# Stepwise redesign of a minibinder against a putative prophage transcriptional regulator

The target was a putative transcriptional regulator of prophage lambdaCh01 from Clostridia, and the sequence used may represent one domain of it. The binding site was mostly helical, with nonpolar surfaces bordered by charged residues.

Target sequence: MSKSCRNIYKTSRVNAGFTQEQAAEILTVSVRSLADYETGKRIPSDEVVCAMVRTYDAKHLAYMHLKENTLVGRTYLPDVEFSDIAKSVLKLQKEISDMRKVNDSMIEIACDGIIDEHEEEEWKGIAKEIGDVAGAAMALMFLSNLA

Starting minibinder, 83 residues: NNKERVARALMYLFAYGISLMFQYGSAEDAMRFLKLIAKLMELFDQGKEGTEEYKETMAELIELLAKVMRERDERERRRRRRQ

Predicted structure:
């Protein structure tokens, strides 16, 4: 197994079971270009990445491409860990549990009918936990797409 | 307040749109959705909600969502007719 499987394009090709020659033919790029993408010498265009996504059946690659290779993606797209399914299920269960604790706080604030400075901090925590649940759900969707 | 409401709307659009694009969208649809939502998040972070750029980006996002929803609905109507 290659020690260079850290590259997102290479990992996706290997997981889909294609050689570089097979993938390059389907993607209509030269083998040299594909090798350059997989070693990080060049970044593939969005059009090439879309072809990779179709060929490798890997929509998570589109997310990772934008997350790694654009300033906006690095800054604003949430981190998603592509670990095994068991770890992702445990992470989702934990985030759902944390959301339930935050939901109880939402009920208390609603019952008071008053949002003060202390309740503002709780609302910020609620928004963060909602984001964490969304991130965990995305990880599971991406993992099921890999399976 | 208004800023908080916009932030919640963006998070909802992100979660809903990802689900829609990955279930029913093409690779190109998913890529475009991710670019548009990331740009909306950037514009919001810069305090540009309400500008023409923000409104135009949101309009493009809404058009994309509507397109994929129509394709989903048409696919489901064909399935029911064929059984």
């Amino acid at each position: 197994m290659s020690k260079s499987c850290r590259n997102i394009y290479k990992t996706s090709r290997v997981n889909a079971g294609f050689t570089q020659e097979q993938a390059a033919e389907i993607l209509t790029v030269s083998v040299r270009s594909l090798a350059d993408y997989e070693t990080g010498k060049r970044i593939p265009s969005d059009e090439v990445v879309c072809a990779m996504v179709r060929t490798y059946d890997a929509k998570h690659l589109a997310y990772m491409h934008l997350k790694e290779n654009t300033l906006v993606g690095r800054t604003y797209l949430p981190d998603v860990e592509f670990s095994d399914i068991a770890k992702s299920v445990l992470k989702l269960q934990k985030e759902i549990s944390d959301m339930r604790k935050v939901n109880d706080s939402m009920i208390e604030i609603a019952c008071d009918g008053i949002i003060d400075e202390h309740e503002e901090e709780e609302w910020k925590g609620i928004a963060k936990e909602i984001g964490d649940v969304a991130g965990a759900a995305m990880a599971l969707m991406f993992l099921s797409n890999l399976a | 307040n208004n800023k908080e409401r916009v932030a919640r709307a963006l998070m909802y659009l992100f979660a809903y749109g990802i689900s829609l694009m990955f279930q029913y969208g093409s690779a190109e649809d998913a890529m475009r959705f991710l670019k548009l939502i990331a740009k909306l998040m950037e514009l919001f972070d810069q305090g540009k909600e309400g500008t023409e750029e923000y409104k135009e980006t949101m309009a493009e996002l809404i058009e994309l969502l509507a397109k994929v929803m129509r394709e989903r609905d048409e696919r489901e109507r064909r399935r029911r007719r064929r059984q």

At the outset, the binder's first helix touched target residues including Tyr63, Pro78, Trp123 and Met138, while its second helix ran from the target's Cys50 past Leu66 to Tyr76. All structures and effects on binding described here were computed rather than measured. Each round altered the best design so far, called the working design, and was compared with it.

## 1. Binder positions 27 and 38

Changing alanine 27 to phenylalanine and alanine 38 to methionine was predicted to weaken binding. Ala27 had rested on the target's Cys50 and Val53, and Ala38 on its Leu77. Alanines often sit where helices approach closely, so crowding was plausible, but the variant could not be placed reliably and was dropped.

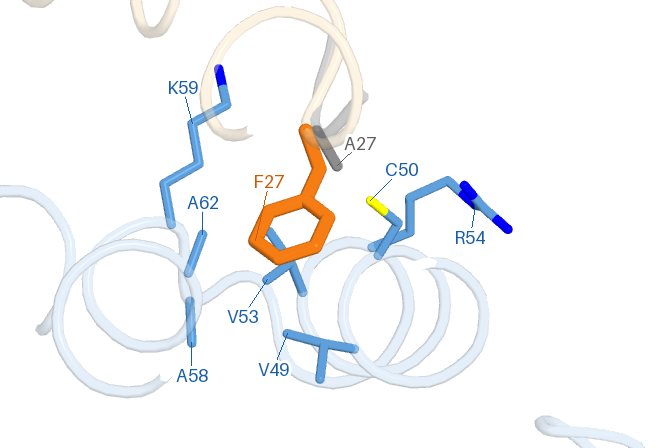
Alanine 27 (gray) to phenylalanine (orange), overlaid on the earlier pose, with target residues including Cys50 and Val53 in blue. Dashes in these pictures mark polar contacts in a single prediction; the discussion ignores those that don't recur across predictions.

## 2. Binder positions 14, 28 and 34

Modeling suggested that changing phenylalanine 14 to methionine, glutamate 28 to alanine and leucine 34 to glutamate loosened binding. Phe14 had contacted the target's Tyr63 and Pro78, Glu28 had formed a salt bridge with its Arg54, and Leu34 had lain against its Ala62, Tyr63 and Leu66. Burying a charge or losing the bridge could each have been costly. No dependable pose emerged, and the changes were discarded.

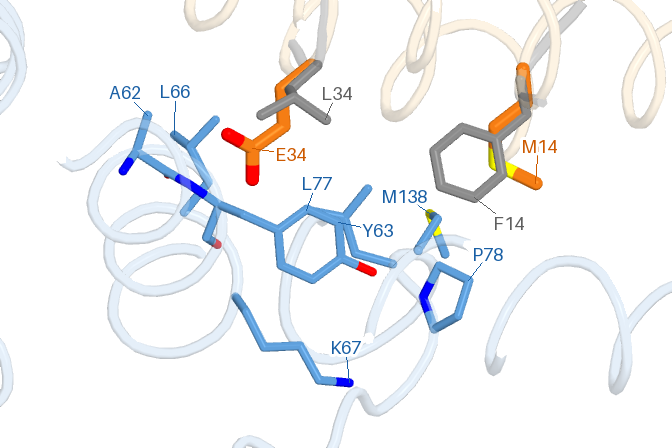
Leucine 34 to glutamate and phenylalanine 14 to methionine, overlaid on the earlier pose near target Tyr63, Leu66 and Pro78.

## 3. Binder positions 21 and 42

The variant changing methionine 21 to alanine and glutamate 42 to aspartate lost predicted affinity and was set aside. Met21 had only grazed the target's Lys59, whereas Glu42 had leaned on its Val72 and Tyr76. Aspartate retains the charge but may have lacked the reach, although the variant's placement was too uncertain to tell.

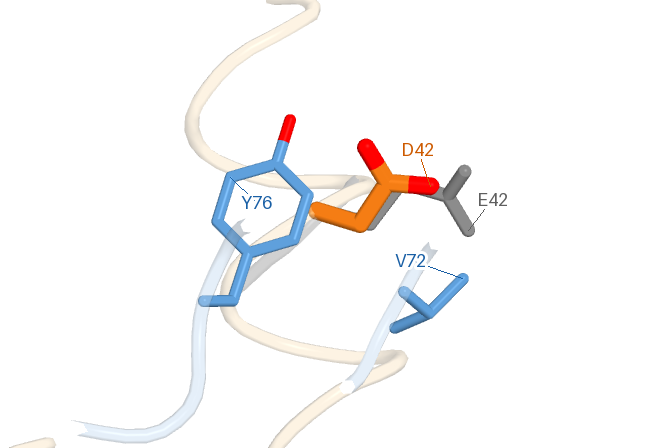
Glutamate 42 to aspartate, overlaid on the earlier pose beside target Val72 and Tyr76.

## 4. Binder positions 35 and 45

Changing lysine 35 to histidine and aspartate 45 to tyrosine left a weaker predicted binder. Lys35 had formed a salt bridge with the target's Asp46, and Asp45 a hydrogen bond with its Tyr76. Histidine, shorter and mostly neutral, probably replaced lysine poorly. The new contacts could not be resolved, and neither change was kept.

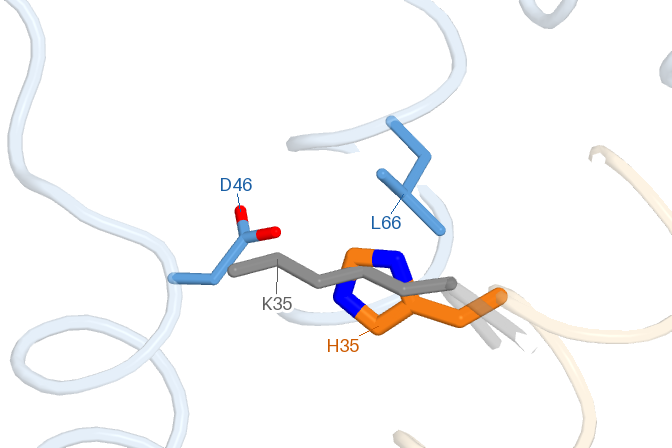
Lysine 35 to histidine, with target Asp46 and Leu66.

## 5. Binder positions 4 and 25

The variant changing glutamate 4 to glycine and glycine 25 to valine showed reduced computed binding. Glu4 had scarcely reached the target's Trp123, while Gly25, in a loop, had made a backbone hydrogen bond to its Lys59. Glycine suits tight turns but destabilizes helices, so either change may have disturbed the backbone. The variant had no well-defined pose and was dropped.

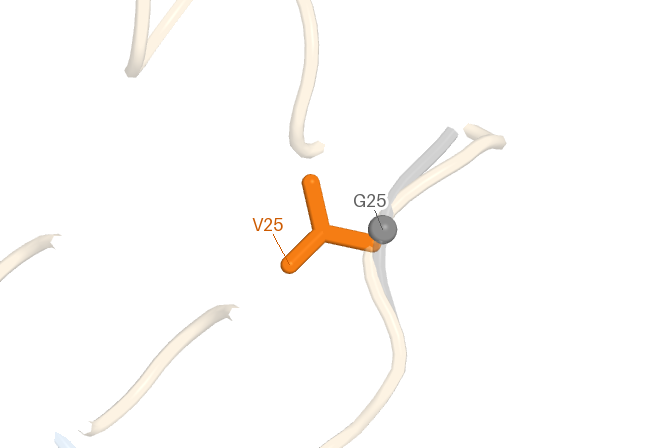
Glycine 25 to valine, overlaid on the earlier pose, with no target residue near enough to draw.

## 6. Binder positions 14, 27 and 45

Changing phenylalanine 14 to glutamine, alanine 27 to threonine and aspartate 45 to asparagine was expected to make binding weaker. This removed an aromatic ring from the target's Tyr63 and Pro78, added a branched side chain near its Cys50, and altered the hydrogen-bond partner of its Tyr76. Without a trustworthy complex the cause remained open, and the starting design stood.

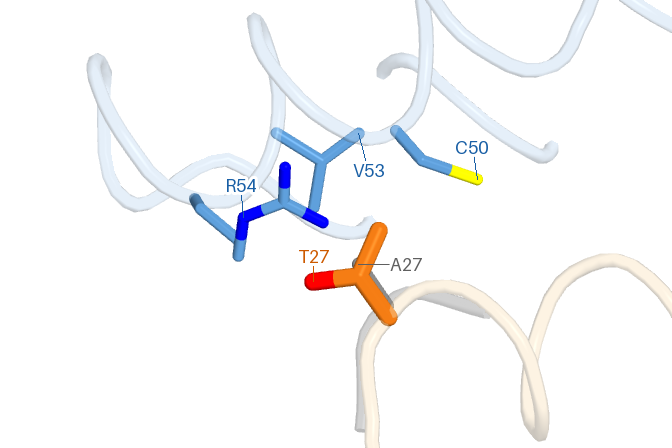
Alanine 27 to threonine, overlaid on the earlier pose beside target Cys50, Val53 and Arg54.

## 7. Binder positions 38 and 42

Modeling indicated that changing alanine 38 to glutamate and glutamate 42 to arginine loosened binding. Ala38 had faced the target's Leu77, and Glu42 its Val72 and Tyr76. These neighbors offered no countercharge, which may have disfavored glutamate at position 38, but the variant's arrangement was unresolved. It was not retained.

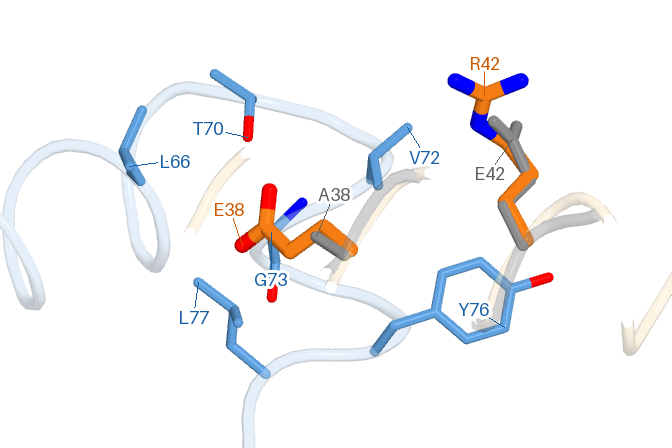
Alanine 38 to glutamate and glutamate 42 to arginine, overlaid on the earlier pose near target Val72, Tyr76 and Leu77.

## 8. Binder positions 3, 37 and 45

The variant changing lysine 3 to arginine, isoleucine 37 to tryptophan and aspartate 45 to valine gained greatly in predicted affinity and became the working design. Ile37 had made no consistent contact, whereas Trp37 reached the target's Leu77 and Pro78. Val45 still lay against the target's Tyr76, without the hydrogen bond, and position 3 had no stable partner before or after.

The binder also shifted, losing the packing of Ile18 on target Met138 and of Lys35 on target Asp46. A broad indole ring covering nonpolar surface was a plausible source of the gain, but no variant isolated it.

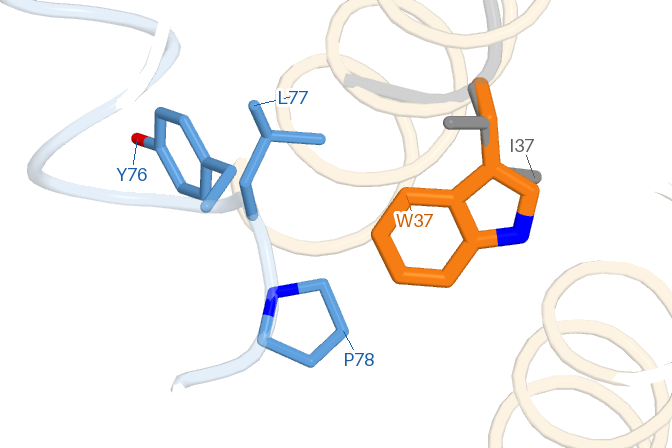
Isoleucine 37 to tryptophan, with the old binder overlaid on the new pose near target Tyr76, Leu77 and Pro78.

## 9. Binder positions 12 and 28

Changing tyrosine 12 to phenylalanine and glutamate 28 to lysine left a far weaker predicted binder, which was discarded. Tyr12 had nestled among the target's Met106, Trp123, Ala127 and Ile130, and Glu28 had paired with its Arg54. Lysine would be expected to repel that arginine, although loss of the tyrosine hydroxyl could also have mattered. No reliable pose was obtained.

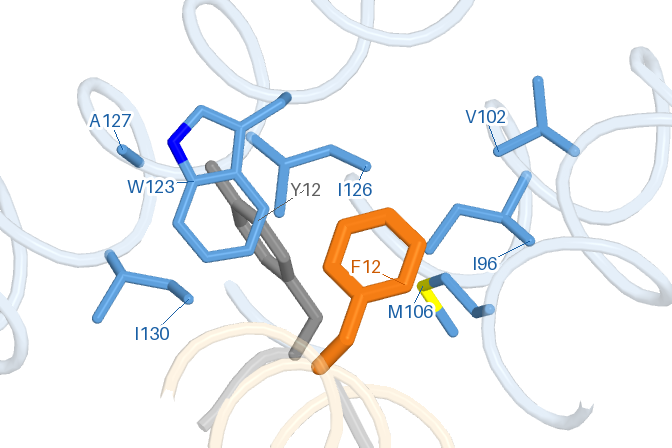
Tyrosine 12 to phenylalanine, overlaid on the earlier pose among target Met106, Trp123, Ala127 and Ile130.

## 10. Binder positions 6 and 8

The variant changing valine 6 to methionine and arginine 8 to methionine showed improved computed binding and was carried forward. Val6 had only brushed the target's Ala110 and Gly113, but Met6 lay along the stretch from Ala110 through Gly113. Arg8 had no persistent contact in the working design, while Met8 met the target's Trp123 and Ile130.

Nearby, the binder's Arg5 gained a hydrogen bond to the backbone of target Gly113, and its Tyr12 reached target Leu92. Long, flexible, nonpolar side chains apparently seated the first helix better, although their separate contributions were unknown.

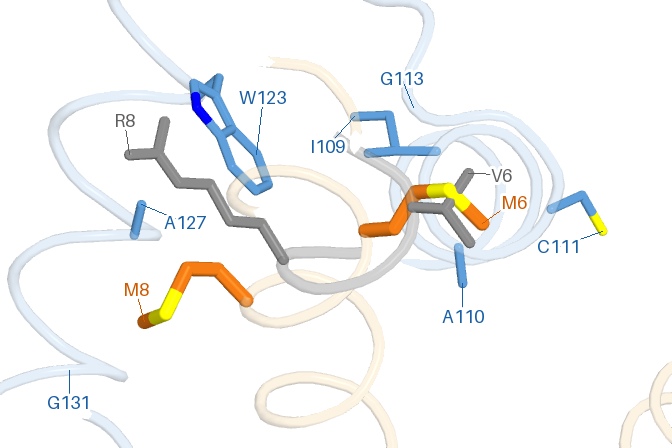
Valine 6 and arginine 8 each changed to methionine, with target Ala110, Cys111, Gly113 and Trp123.

## 11. Binder position 38

Changing alanine 38 to leucine was predicted to make binding much weaker, so alanine was kept. Leucine preserved the contact with the target's Leu77 and added its Val72 and Gly73. However, the binder's Met11 and Trp37 both lost target Pro78, and its Arg5 lost the hydrogen bond to target Gly113. Extra bulk here probably disturbed the fit elsewhere, consistent with the methionine and glutamate variants of rounds 1 and 7.

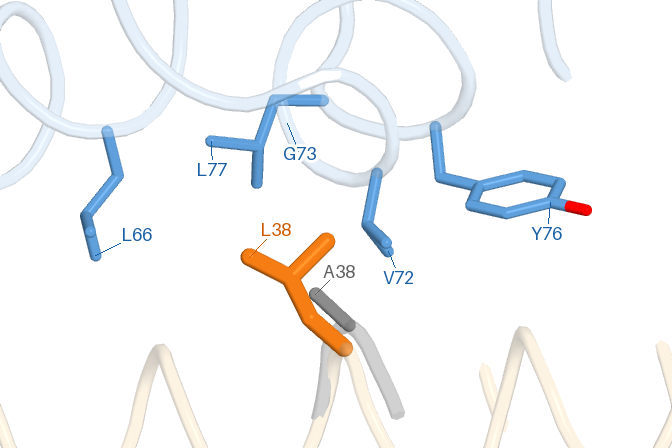
Alanine 38 to leucine, with target Val72, Gly73 and Leu77.

## 12. Binder position 19

The modeled complex suggested that changing serine 19 to valine tightened binding, and this variant became the working design. Serine had touched only the target's Val89, whereas valine also engaged its Phe82, Ile85 and Ala86. The binder's Ile18 gained target Phe82, although its Met41 lost target Phe142. A compact hydrocarbon side chain likely suited this hydrophobic patch better than a hydroxyl, which is costly to bury unpaired.

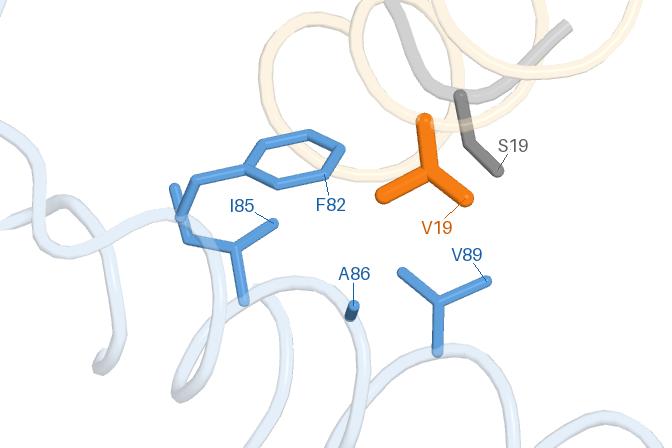
Serine 19 to valine, with target Phe82, Ile85, Ala86 and Val89.

## 13. Binder position 30

The alanine 30 to leucine variant lost predicted affinity and was not kept. Alanine had hardly reached the target's Lys59, while leucine pressed against both Lys59 and Ala62. The binder's Phe14 gained target Tyr63, but its Leu34 lost target Ala62, suggesting that the new leucine displaced a useful neighbor.

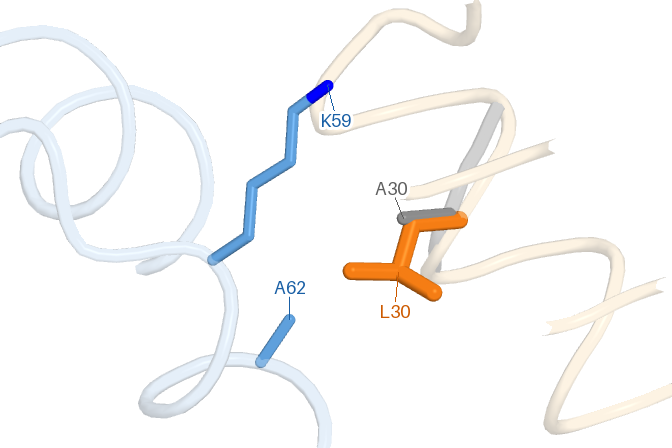
Alanine 30 to leucine, with target Lys59 and Ala62.

## 14. Binder positions 6, 12 and 22

Changing methionine 6 to histidine, tyrosine 12 to isoleucine and phenylalanine 22 to isoleucine left a much weaker predicted binder. By then, Tyr12 occupied a pocket formed by the target's Leu92, Val102, Met106, Ile130 and Val133 and hydrogen-bonded to its Asn103. Of these, Ile12 retained only Ile130.

His6 made no lasting contact, and Ile22 kept the backbone hydrogen bond to target Lys59 but no longer packed against it, His60 or Phe82. The pose shifted, and any of these losses may have contributed. The changes were discarded.

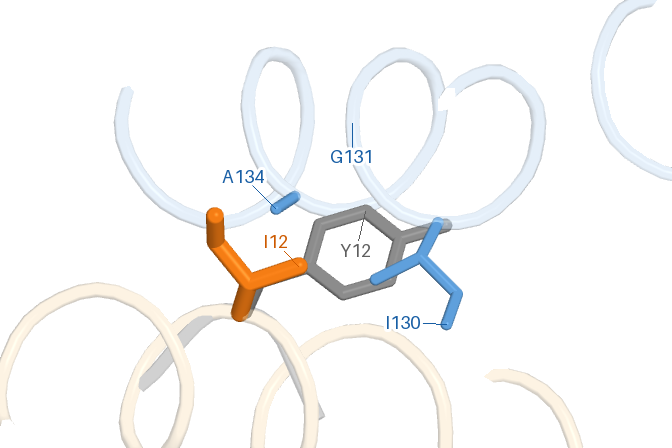
Tyrosine 12 to isoleucine, with the old binder overlaid on the new pose near target Ile130, Gly131 and Ala134.

## 15. Binder positions 8, 12 and 14

The variant changing methionine 8 to isoleucine, tyrosine 12 to serine and phenylalanine 14 to tyrosine showed sharply reduced computed binding and was dropped. Met8 had by then settled on the target's Ala134 and Met138, but in the shifted pose Ile8 met its Trp123 and Ala127. Ser12 kept only target Ile130, and Tyr14 lost target Val80 while gaining a hydrogen bond to target Tyr63. As in round 14, emptying the pocket around position 12 was a plausible but unisolated cause.

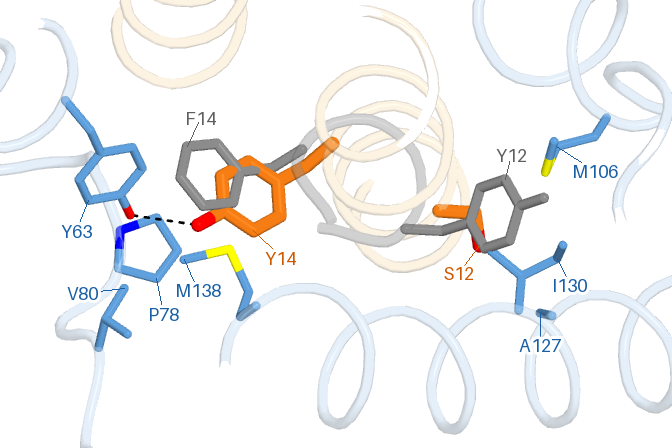
Tyrosine 12 to serine and phenylalanine 14 to tyrosine, with target Tyr63, Pro78, Met106 and Ile130.

## 16. Binder positions 10, 15 and 35

Changing leucine 10 to isoleucine, alanine 15 to asparagine and lysine 35 to glutamine was predicted to weaken binding greatly. Position 10 nearly lost the target's Ala110, position 15 moved from its Val133 to its Ala134, and the salt bridge from position 35 to its Asp46 became a hydrogen bond. A larger, polar residue at position 15 may have driven the accompanying shift in pose, although the other changes could also have contributed. The working design stood.

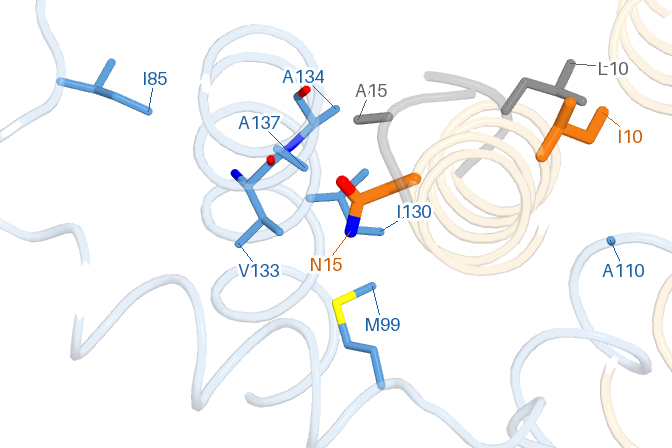
Alanine 15 to asparagine and leucine 10 to isoleucine, with target Ala110, Val133 and Ala134.

## The final design and the target's preferences

The best design came from round 12 and was predicted to bind far better than the start. It carried Arg3, Trp37 and Val45 from round 8, Met6 and Met8 from round 10, and Val19.

Final sequence: NNRERMAMALMYLFAYGIVLMFQYGSAEDAMRFLKLWAKLMELFVQGKEGTEEYKETMAELIELLAKVMRERDERERRRRRRQ

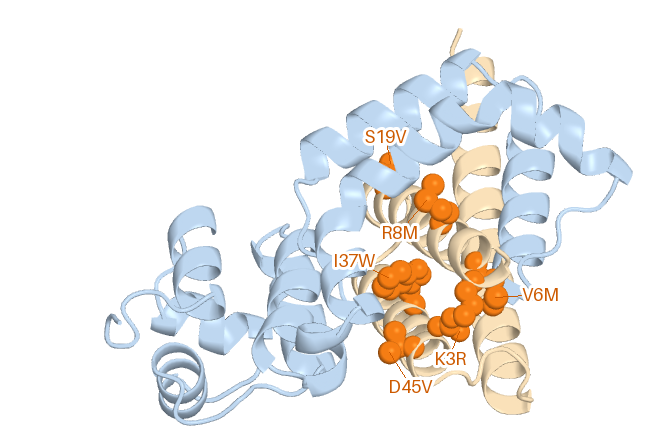
The final complex, with the target pale blue, the binder pale orange and side chains differing from the start as orange spheres.

The predictions favored a largely hydrophobic first helix on the binder, with methionines at positions 6 and 8, valine at 19 against the target patch around Ile85, and Tyr12 combining pocket packing with a hydrogen bond to target Asn103. Its Phe14 and Phe22 supplied further aromatic packing. On the second helix, they favored nonpolar Met31 and Leu34 against target Leu66, Trp37 over target Leu77 and Pro78, and Val45 on target Tyr76, with Glu28 and Lys35 complementing the target's Arg54 and Asp46. Only the gain from Val19 was isolated.

The predictions disfavored replacing the binder's Ala30 or, especially, Ala38 with the bulkier leucine, despite added local contacts. More tentatively, since the changes came in groups, they argued against enlarging its Ala15, Gly25 or Ala27, shrinking Tyr12, placing a charge at position 34, or breaking the salt bridges.